Q: A tyrosine sits among leucines and charged side chains on a helical face of ribosomal protein uL29, from Bacteria candidate phyla. That face is the site for an antibody Fv, with residues numbered sequentially along each chain.

Target: MKIKEQLQEFKQKAEKELLESLNQSYEELRRLRFQVRLGELKDVSVIKKQKRRIALILTVLREKINIQEAGGKDEKKTSR

Starting design: VH: EVQLQESGPSLVKPSQTLSLTCSVTGDSITDDQWSWIRKFPGNKLEYMGYIYDGGFTLYHPSLKSRISITRDTSKNQYYLQLNSVTTEDTATYYCASGPFEVWGAGTTVTVSS VL: DIVLTQSPATLSVTPGDSVSLSCRASQSVSNYLHWYQQKSHESPRLLIKYASERASGIPSRFSGSGSGTDFTLSINSVETEDFGMYFCQQDYGGLSTFGGGTKLEIK

The predicted pose of the binder on its target:
């Protein structure tokens, strides 16, 4: 899947869904990195793909929070 | 094997800033999420906040005005700063990798005159 | 905030008893509910993740069940090493919260 298409998918998700995806993506990255250390992972390109997935999620989250802060009222939050 | 250890003062006066360091060994702090949690004297646990790759942070709403979590990847450390403390901030402070995997041993901080 | 209510607050049992600890969420957390054990002077220890998956190295006498708002941690045949505090924790879509805990103590 192209980076542009993946970014658009994440932009359609609610903040809670993105945070769930982020947590699971970090858990998967930890698992893959452990497999590399044990010599059990043959295709290390999955590590790079997982890191890119995390970076895209974080980019979208930063954008959503910035928009909320710019348009927010007394109830807005500065980070999430 | 990932290990986390908290360090900092055990006594802080009211209105001062509490500063703690989490030192991480056995893995790099890049490519993971890191948290600060505290346990109050009544055994109540509270997540204070998270720091993610790229320095993105999420804080507990009640702490947002006075908390800061930062990191220094060259030292493999991340930090808690809690401004304007009161006796209500007396707790054991833990750092942890991810939301639930590896915890430090904890450091007890008392806020008292 | 999602509030997690644990019951009972204290559970007094004899070794060999089987027990169930309850955690109820104020709104659905799907299966993003985790259980921790904390003994005196120790850091919390992850027991169950995602409602029902035992963490690495956790004895099979520990099991978890539930989804949505009602969750249960079960300990089959309590051993003396099991006494301590038990916390549930939700990680559904953002800021994590913990329940108030259940103290498991010897009768």
């Amino acid at each position: 899947m192209k980076i542009k298409e993946q970014l658009q998918e994440f932009k359609q998700k609610a903040e809670k869904e993105l945070l769930e995806s982020l947590n699971q993506s970090y858990e998967e990255l930890r698992r893959l990195r452990f497999q590399v250390r044990l010599g059990e992972l043959k295709d290390v390109s999955v590590i790079k793909k997982q890191k890119r997935r995390i970076a895209l999620i974080l980019t979208v989250l930063r954008e959503k929070i910035n928009i909320q802060e710019a348009g927010g009222k007394d109830e807005k939050k500065t980070s999430r | 094997e990932v290990q986390l250890q908290e360090s900092g003062p055990s006594l802080v006066k009211p209105s001062q800033t509490l500063s703690l360091t989490c030192s991480v060994t056995g893995d790099s702090i890049t490519d993971d999420q890191w948290s600060w949690i505290r346990k109050f004297p009544g055994n109540k646990l509270e997540y204070m906040g998270y720091i993610y790759d790229g320095g993105f942070t999420l804080y507990h709403p009640s702490l947002k005005s006075r908390i800061s979590i930062t990191r220094d990847t060259s030292k493999n450390q991340y930090y808690l700063q809690l401004n304007s403390v009161t006796t209500e901030d007396t707790a054991t402070y833990y750092c942890a990798s991810g939301p639930f995997e590896v915890w430090g041993a904890g450091t007890t901080v008392t806020v008292s005159s | 905030d999602i509030v997690l209510t644990q019951s009972p607050a204290t559970l007094s049992v004899t070794p060999g008893d089987s027990v169930s600890l309850s955690c109820r969420a104020s709104q659905s957390v799907s299966n993003y509910l985790h259980w921790y054990q904390q003994k005196s002077h120790e850091s919390p220890r992850l027991l169950i993740k995602y409602a029902s998956e035992r963490a690495s190295g956790i004895p099979s006498r520990f099991s978890g069940s539930g989804s949505g708002t009602d969750f249960t941690l079960s300990i089959n045949s309590v051993e003396t090493e099991d006494f301590g505090m038990y916390f549930c924790q939700q990680d559904y879509g953002g800021l994590s919260t913990f329940g108030g805990g259940t103290k498991l103590e010897i009768k």

What kind of evidence do we have?

A: Every structure and binding outcome here is computed, with no measurement behind it. Each step is compared with the parent, the best design up to that point.

Q: The first step is heavy-chain L58V+E101D. Leu58, in CDR-H2, rests against target Leu19, while Glu101, in CDR-H3, grazes target Arg30. What happens?

A: Predicted affinity decreases sharply, and the parent stays. The model cannot place the variant reliably. Both side chains get shorter and may lose their reach, but the two effects cannot be separated.

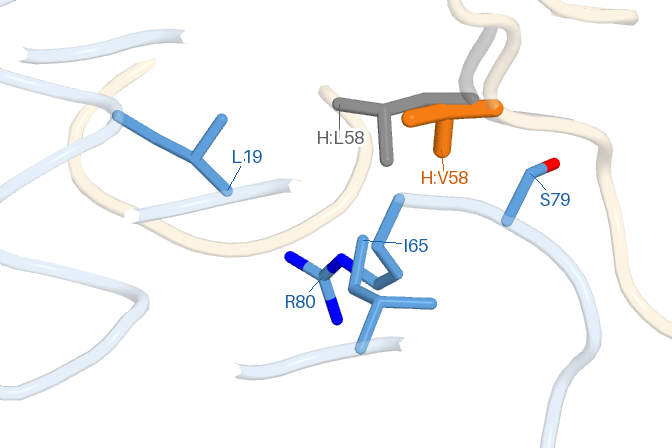
Heavy-chain L58V is shown with target Leu19 and Ile65, with the old side chain gray, the new one orange and target residues blue. Throughout, dashed lines are the polar contacts of just the one model drawn; a bond that most other predictions lack is treated as absent in the text.

Q: What about heavy-chain L58Q alone, at that same contact with target Leu19?

A: It is predicted to be very harmful and is dropped. No dependable pose emerges. A polar amide is probably a poor substitute where two leucines meet.

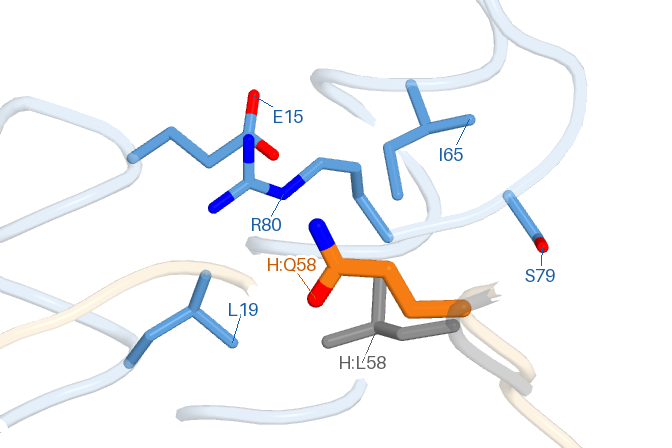
Heavy-chain L58Q is shown with target Glu15, Leu19 and Ile65.

Q: Next is heavy-chain G54P with light-chain G94T. These glycines, in CDR-H2 and CDR-L3, brush target Arg62 and Leu19 respectively. How does the pair fare?

A: It underperforms badly in silico and is discarded. The binding geometry becomes uncertain. Proline and branched threonine both restrict the backbone, so either might distort its loop.

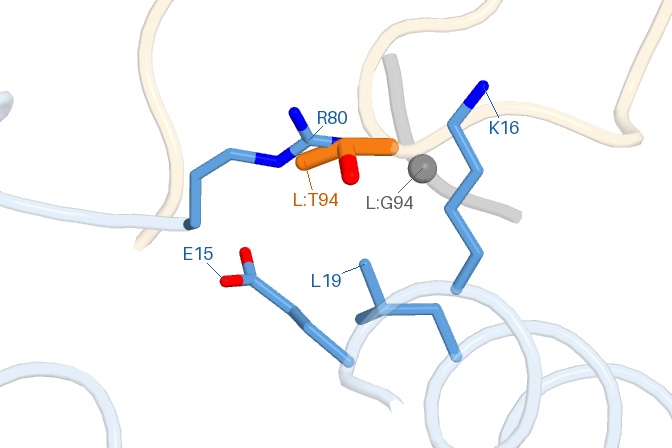
Light-chain G94T is shown with target Glu15, Lys16 and Leu19.

Q: Heavy-chain D53N+Y59F alters CDR-H2. Asp53 has a backbone hydrogen bond with target Tyr26, and Tyr59 has no lasting target contact. What is the result?

A: The variant is far less likely to bind, by the model, so the parent stands. It has no trustworthy pose. Losing a negative charge near a basic surface could matter, though the lost hydroxyl cannot be excluded.

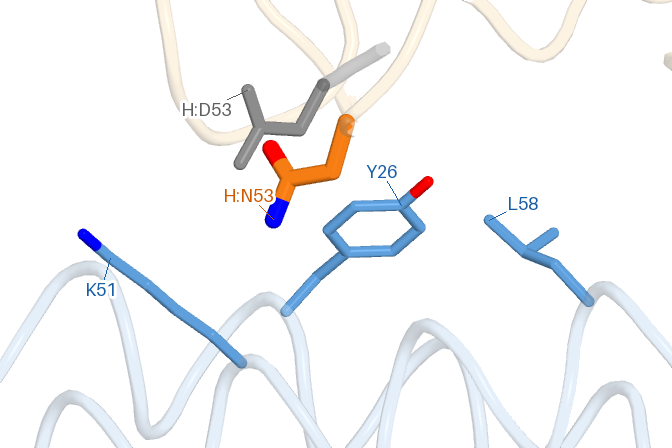
Heavy-chain D53N is shown with target Tyr26, Lys51 and Leu58.

Q: Now take heavy-chain D32Q with light-chain Y50F. Asp32, in CDR-H1, packs and forms a salt bridge with target Arg30. Tyr50, in CDR-L2, lies against target Glu27 and hydrogen bonds to it. What follows?

A: The pair is computed to be strongly unfavorable and is not kept. The model settles on no clear arrangement. Glutamine cannot form the salt bridge, nor phenylalanine the hydrogen bond, and this step cannot say which matters.

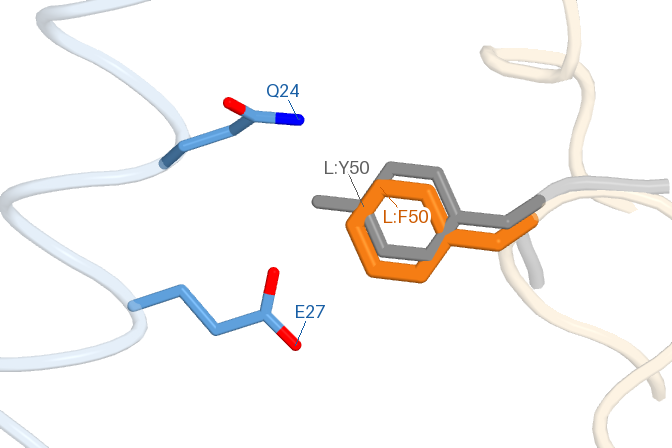
Light-chain Y50F is shown with target Gln24 and Glu27.

Q: Heavy-chain G54N replaces the glycine that skims target Arg62. What does it do?

A: Predicted affinity increases, making this the new parent. Asn54 packs against target Leu58 and has a backbone hydrogen bond with target Arg62. Heavy-chain Asp53 also gains packing and a hydrogen bond with target Tyr26. The added side chain seems to fill available space and seat the loop.

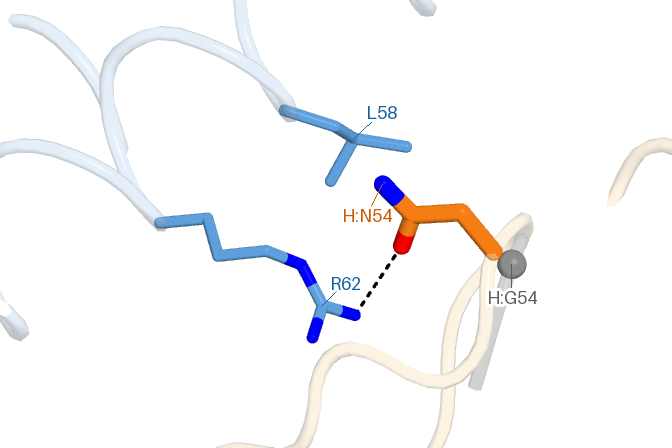
Heavy-chain G54N is shown with target Leu58 and Arg62.

Q: In CDR-H1, heavy-chain Asp27 forms a salt bridge with target Arg33. How does D27W compare?

A: It underperforms in silico and is set aside. Tryptophan lies against target Arg30, Arg33 and Arg37, and the pose shifts. Light-chain Lys49 gains a salt bridge with target Glu27, but heavy-chain Asp53 loses its recent gains at target Tyr26. These arginines appear to prefer a negative charge to a large ring.

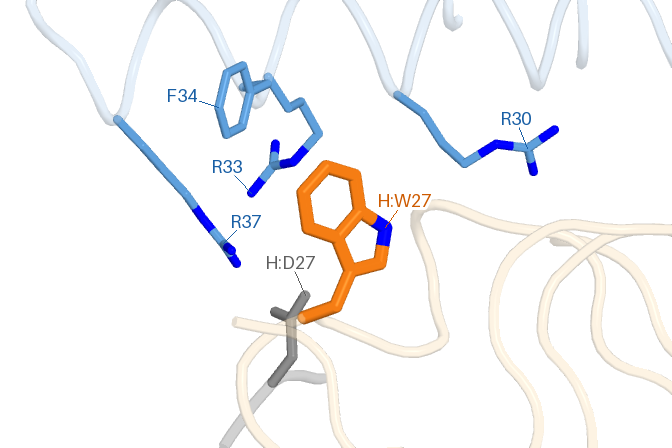
Heavy-chain D27W is shown with target Arg30, Arg33, Phe34 and Arg37.

Q: Heavy-chain Tyr52, in CDR-H2, nestles against target Leu22, Tyr26 and Leu58. What about Y52F?

A: The change is predicted to be harmful, so tyrosine stays. Phenylalanine touches the same residues. Heavy-chain Asp31 gains a backbone hydrogen bond with target Arg33, while heavy-chain Asp53 stops packing on target Tyr26. The hydroxyl may help position the loop, but the contacts offer no clear explanation.

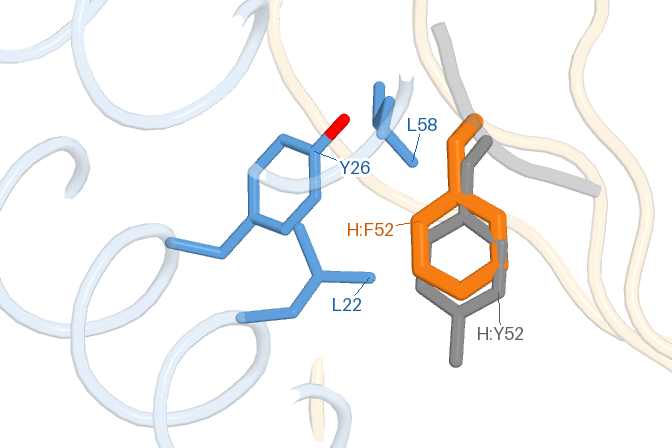
Heavy-chain Y52F is shown with target Leu22, Tyr26 and Leu58.

Q: Heavy-chain Gly98, in CDR-H3, only just reaches target Arg30. What comes of G98S?

A: Predicted affinity decreases steeply, and glycine stays. No convincing pose is found. This short loop may need glycine's flexibility or lack room for a side chain.

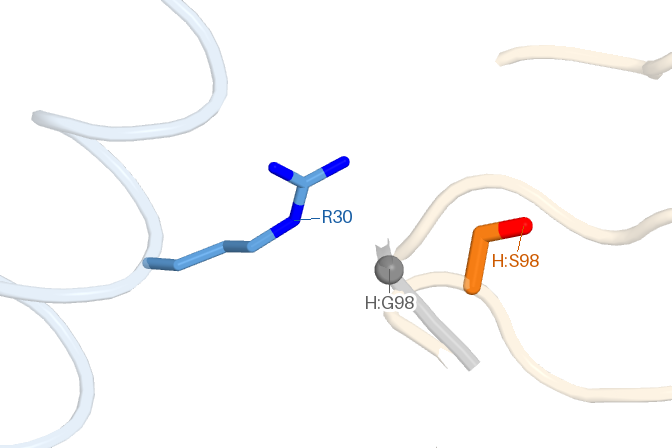
Heavy-chain G98S is shown with target Arg30.

Q: Heavy-chain Y52F+G55R+F56P changes three CDR-H2 residues. Tyr52 touches target Leu22, Tyr26 and Leu58, Gly55 grazes target Arg62, and Phe56 covers target Leu58, Leu61 and Ile65. What is the verdict?

A: The combination is computed to be highly unfavorable and is dropped. Its placement is unresolved. Y52F already carries a cost alone, arginine could repel target Arg62, and proline removes a ring from a hydrophobic patch. Their shares are unknown.

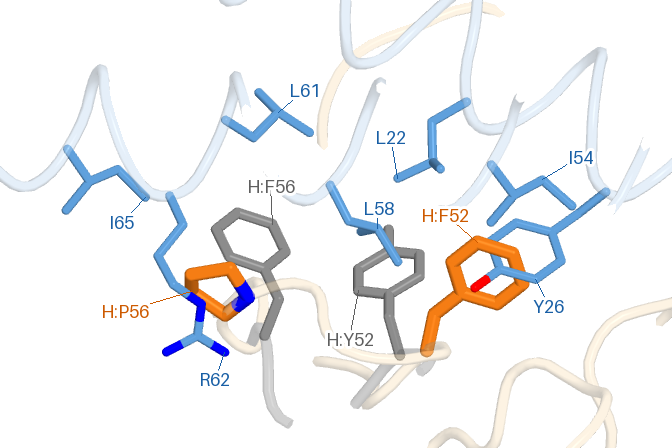
Heavy-chain Y52F+F56P is shown with target Leu22, Tyr26, Leu58, Leu61 and Ile65.

Q: Consider heavy-chain N54Y+P99S with light-chain R54S. Asn54 contacts target Leu58 and Arg62, Pro99 in CDR-H3 brushes target Glu27 and Arg30, and Arg54 in CDR-L2 has no consistent target contact. What happens?

A: The variant outperforms the parent in silico, and all three changes carry forward. Heavy-chain Tyr54 keeps the asparagine's contacts and adds target Ala55. Heavy-chain Ser99 grazes target Arg30, and light-chain Ser54 stays clear of the target. Heavy-chain Asp31 now meets target Leu29, and light-chain Tyr92 meets target Lys16. Broader packing by the new ring is a plausible cause, but no change is isolated.

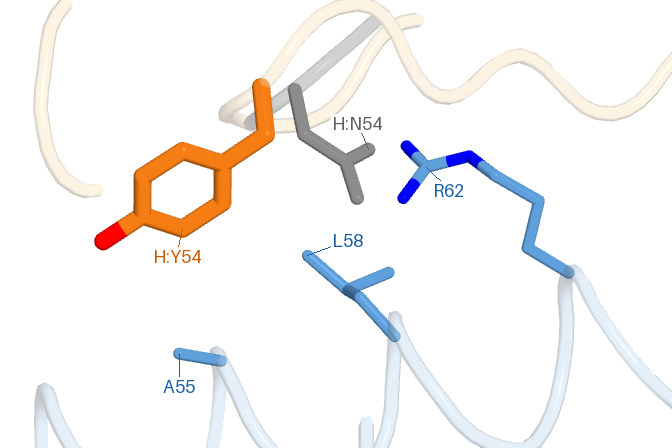
Heavy-chain N54Y is shown with target Ala55, Leu58 and Arg62.

Q: Heavy-chain G98D puts an acid in place of the glycine lightly touching target Arg30. How does that go?

A: Binding is much less likely, by the model, and the parent is retained. Again the pose is unreliable. Since serine fares similarly, space or backbone shape probably matters more here than charge.

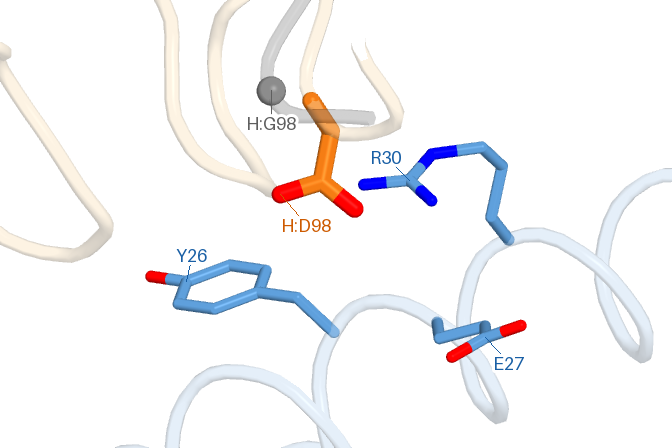
Heavy-chain G98D is shown with target Tyr26, Glu27 and Arg30.

Q: And heavy-chain G55N, where the glycine makes glancing contact with target Arg62?

A: This is predicted to be helpful and joins the parent. Asn55 still only grazes that arginine, but the pose shifts. Heavy-chain Tyr50 gains a hydrogen bond to target Tyr26, heavy-chain Gln33 gains one to target Arg30, and heavy-chain Asp31 moves from target Leu29 to Arg33. Heavy-chain Tyr52 leaves target Leu22, and heavy-chain Asp53 loses its backbone bond with target Tyr26. The benefit looks indirect, perhaps through loop shape.

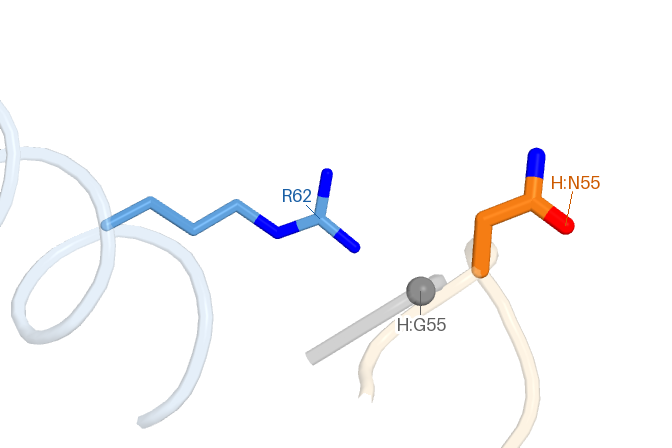
Heavy-chain G55N is shown with target Arg62.

Q: Next comes heavy-chain Q33R with light-chain Y50F. Gln33, in CDR-H1, packs on target Tyr26 and hydrogen bonds to target Arg30. Tyr50 packs on and hydrogen bonds to target Glu27. What is the outcome?

A: Predicted affinity increases, and both changes are kept. Both packing contacts survive, yet both hydrogen bonds go, and heavy-chain Arg33 sits near the like charge of target Arg30. One possible repulsion disappears, between light-chain Asp91 and target Glu27. The contacts do not fully explain the gain. Tolerance of Y50F here does cast suspicion on heavy-chain D32Q in the earlier pairing, although the parent differs.

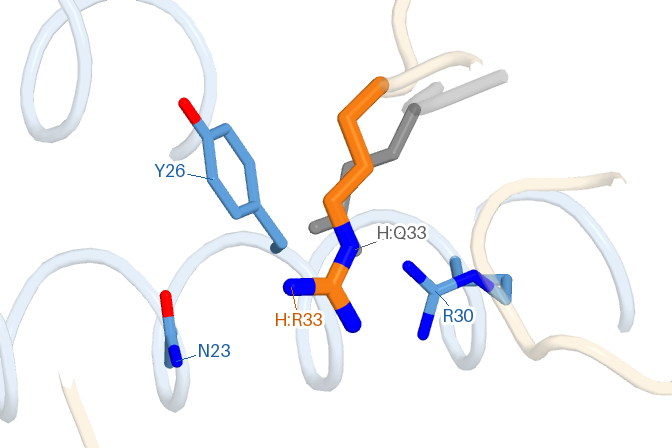
Heavy-chain Q33R is shown with target Asn23, Tyr26 and Arg30.

Q: Light-chain Tyr92, in CDR-L3, rests on target Glu20. What does Y92E do?

A: It is computed to be unfavorable and is left out. Glu92 faces target Glu20, light-chain Asp91 again approaches target Glu27, and light-chain Gly94 loses a backbone hydrogen bond with target Asn23. Trading packing for repulsion is the likely cost.

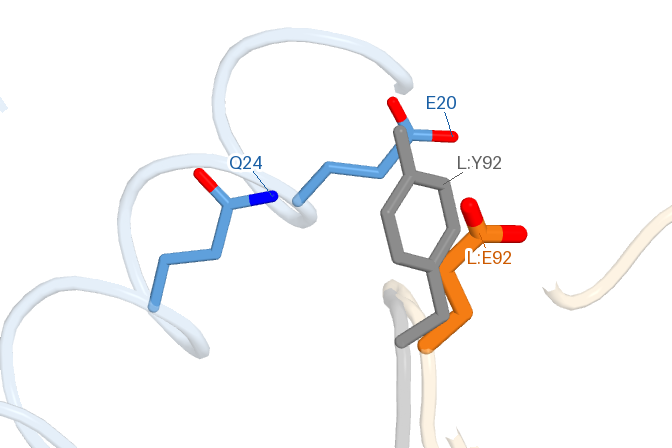
Light-chain Y92E is shown with target Glu20 and Gln24.

Q: Heavy-chain Asp31, in CDR-H1, packs against target Arg33 and Lys51, forming a salt bridge with the lysine. How does D31E fare?

A: The variant is less likely to bind, by the model, so aspartate stays. Glu31 bridges both basic residues, and heavy-chain Asp32, Arg33 and Tyr52 gain contacts with target Arg30, Asn23 and Leu22 respectively. However, heavy-chain Arg33 and Tyr50 both lose hold of target Tyr26. That loss apparently outweighs an extra salt bridge.

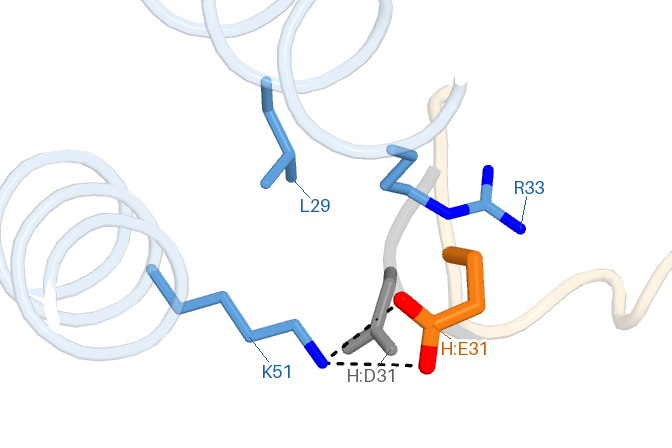
Heavy-chain D31E is shown with target Leu29, Arg33 and Lys51.

Q: Light-chain Gly94 has a backbone hydrogen bond with target Asn23. What about G94I?

A: It is predicted to be severely harmful and is rejected. The pose shifts, placing Ile94 against target Leu58, Leu61 and Ile65. Heavy-chain Gly26, Thr30 and Asp32 find new polar partners, but heavy-chain Tyr50 leaves target Tyr26 and heavy-chain Asp31 stops packing on target Lys51. A branched side chain probably does not fit the earlier arrangement, consistent with the step containing threonine here.

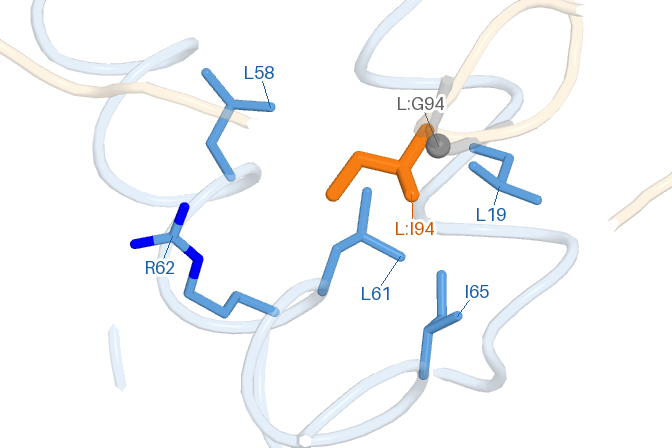
Light-chain G94I is shown with target Leu19, Leu58, Leu61, Arg62 and Ile65.

Q: Heavy-chain Asn55 lightly touches target Arg62. What does N55E bring?

A: The change is predicted to be harmless, with no clear gain, so the parent remains. Glu55 skims target Arg62 and Arg80 without forming a salt bridge. Its charge seems too peripheral to count.

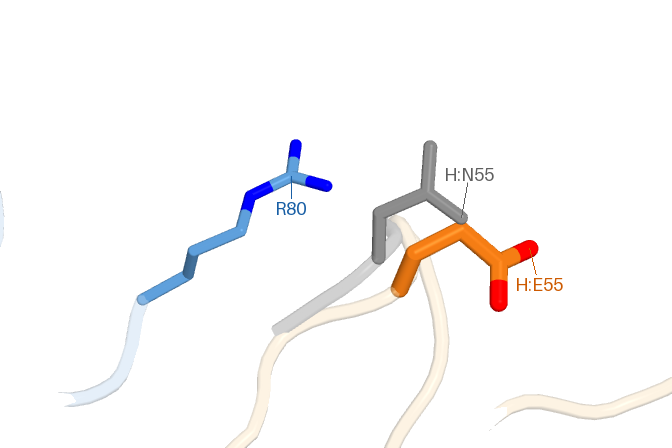
Heavy-chain N55E is shown with target Arg80.

Q: Which design comes out best overall?

A: The one carrying heavy-chain Q33R+G54Y+G55N+P99S and light-chain Y50F+R54S. It far outperforms the start in silico, with a confidently predicted interface.

Final design: VH: EVQLQESGPSLVKPSQTLSLTCSVTGDSITDDRWSWIRKFPGNKLEYMGYIYDYNFTLYHPSLKSRISITRDTSKNQYYLQLNSVTTEDTATYYCASGSFEVWGAGTTVTVSS VL: DIVLTQSPATLSVTPGDSVSLSCRASQSVSNYLHWYQQKSHESPRLLIKFASESASGIPSRFSGSGSGTDFTLSINSVETEDFGMYFCQQDYGGLSTFGGGTKLEIK

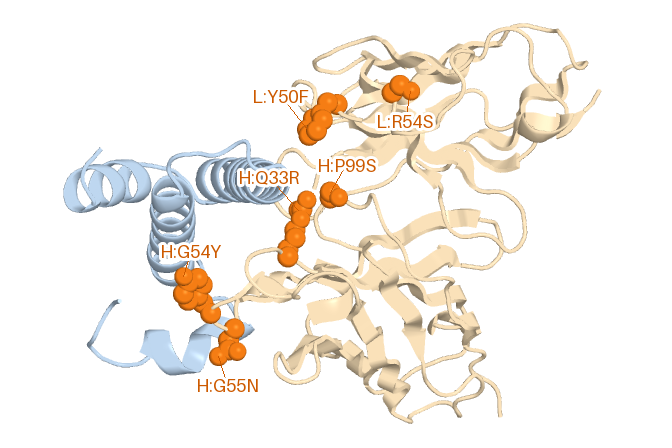
The final complex shows the target in pale blue, the binder in pale orange and side chains differing from the start as orange spheres.

Q: What does this target want from a binder?

A: The predictions favor enclosing target Tyr26 with heavy-chain Tyr50, Tyr52 and Arg33. Around it, the hydrophobic surface suits rings and leucine: heavy-chain Tyr54 on target Ala55, Phe56 on target Leu22 and Leu58, and Leu58 on target Leu19. Asparagine or glutamate serves at heavy-chain position 55.

The basic patch favors heavy-chain aspartates, with Asp27 pairing with target Arg33 and Arg37, Asp31 with target Lys51, and Asp32 with target Arg30. Light-chain Tyr32, Phe50 and Tyr92 lay aromatic rings against target Gln24, Glu27 and Glu20. Glycine is preferred at heavy-chain 98 and light-chain 94, which make backbone hydrogen bonds with target Arg30 and Asn23.

The predictions argue against enlarging those glycines, putting glutamine at heavy-chain 58, removing the hydroxyl of heavy-chain Tyr52, or facing target Glu20 with an acid. They also disfavor picking up contacts elsewhere at the expense of the grip on target Tyr26.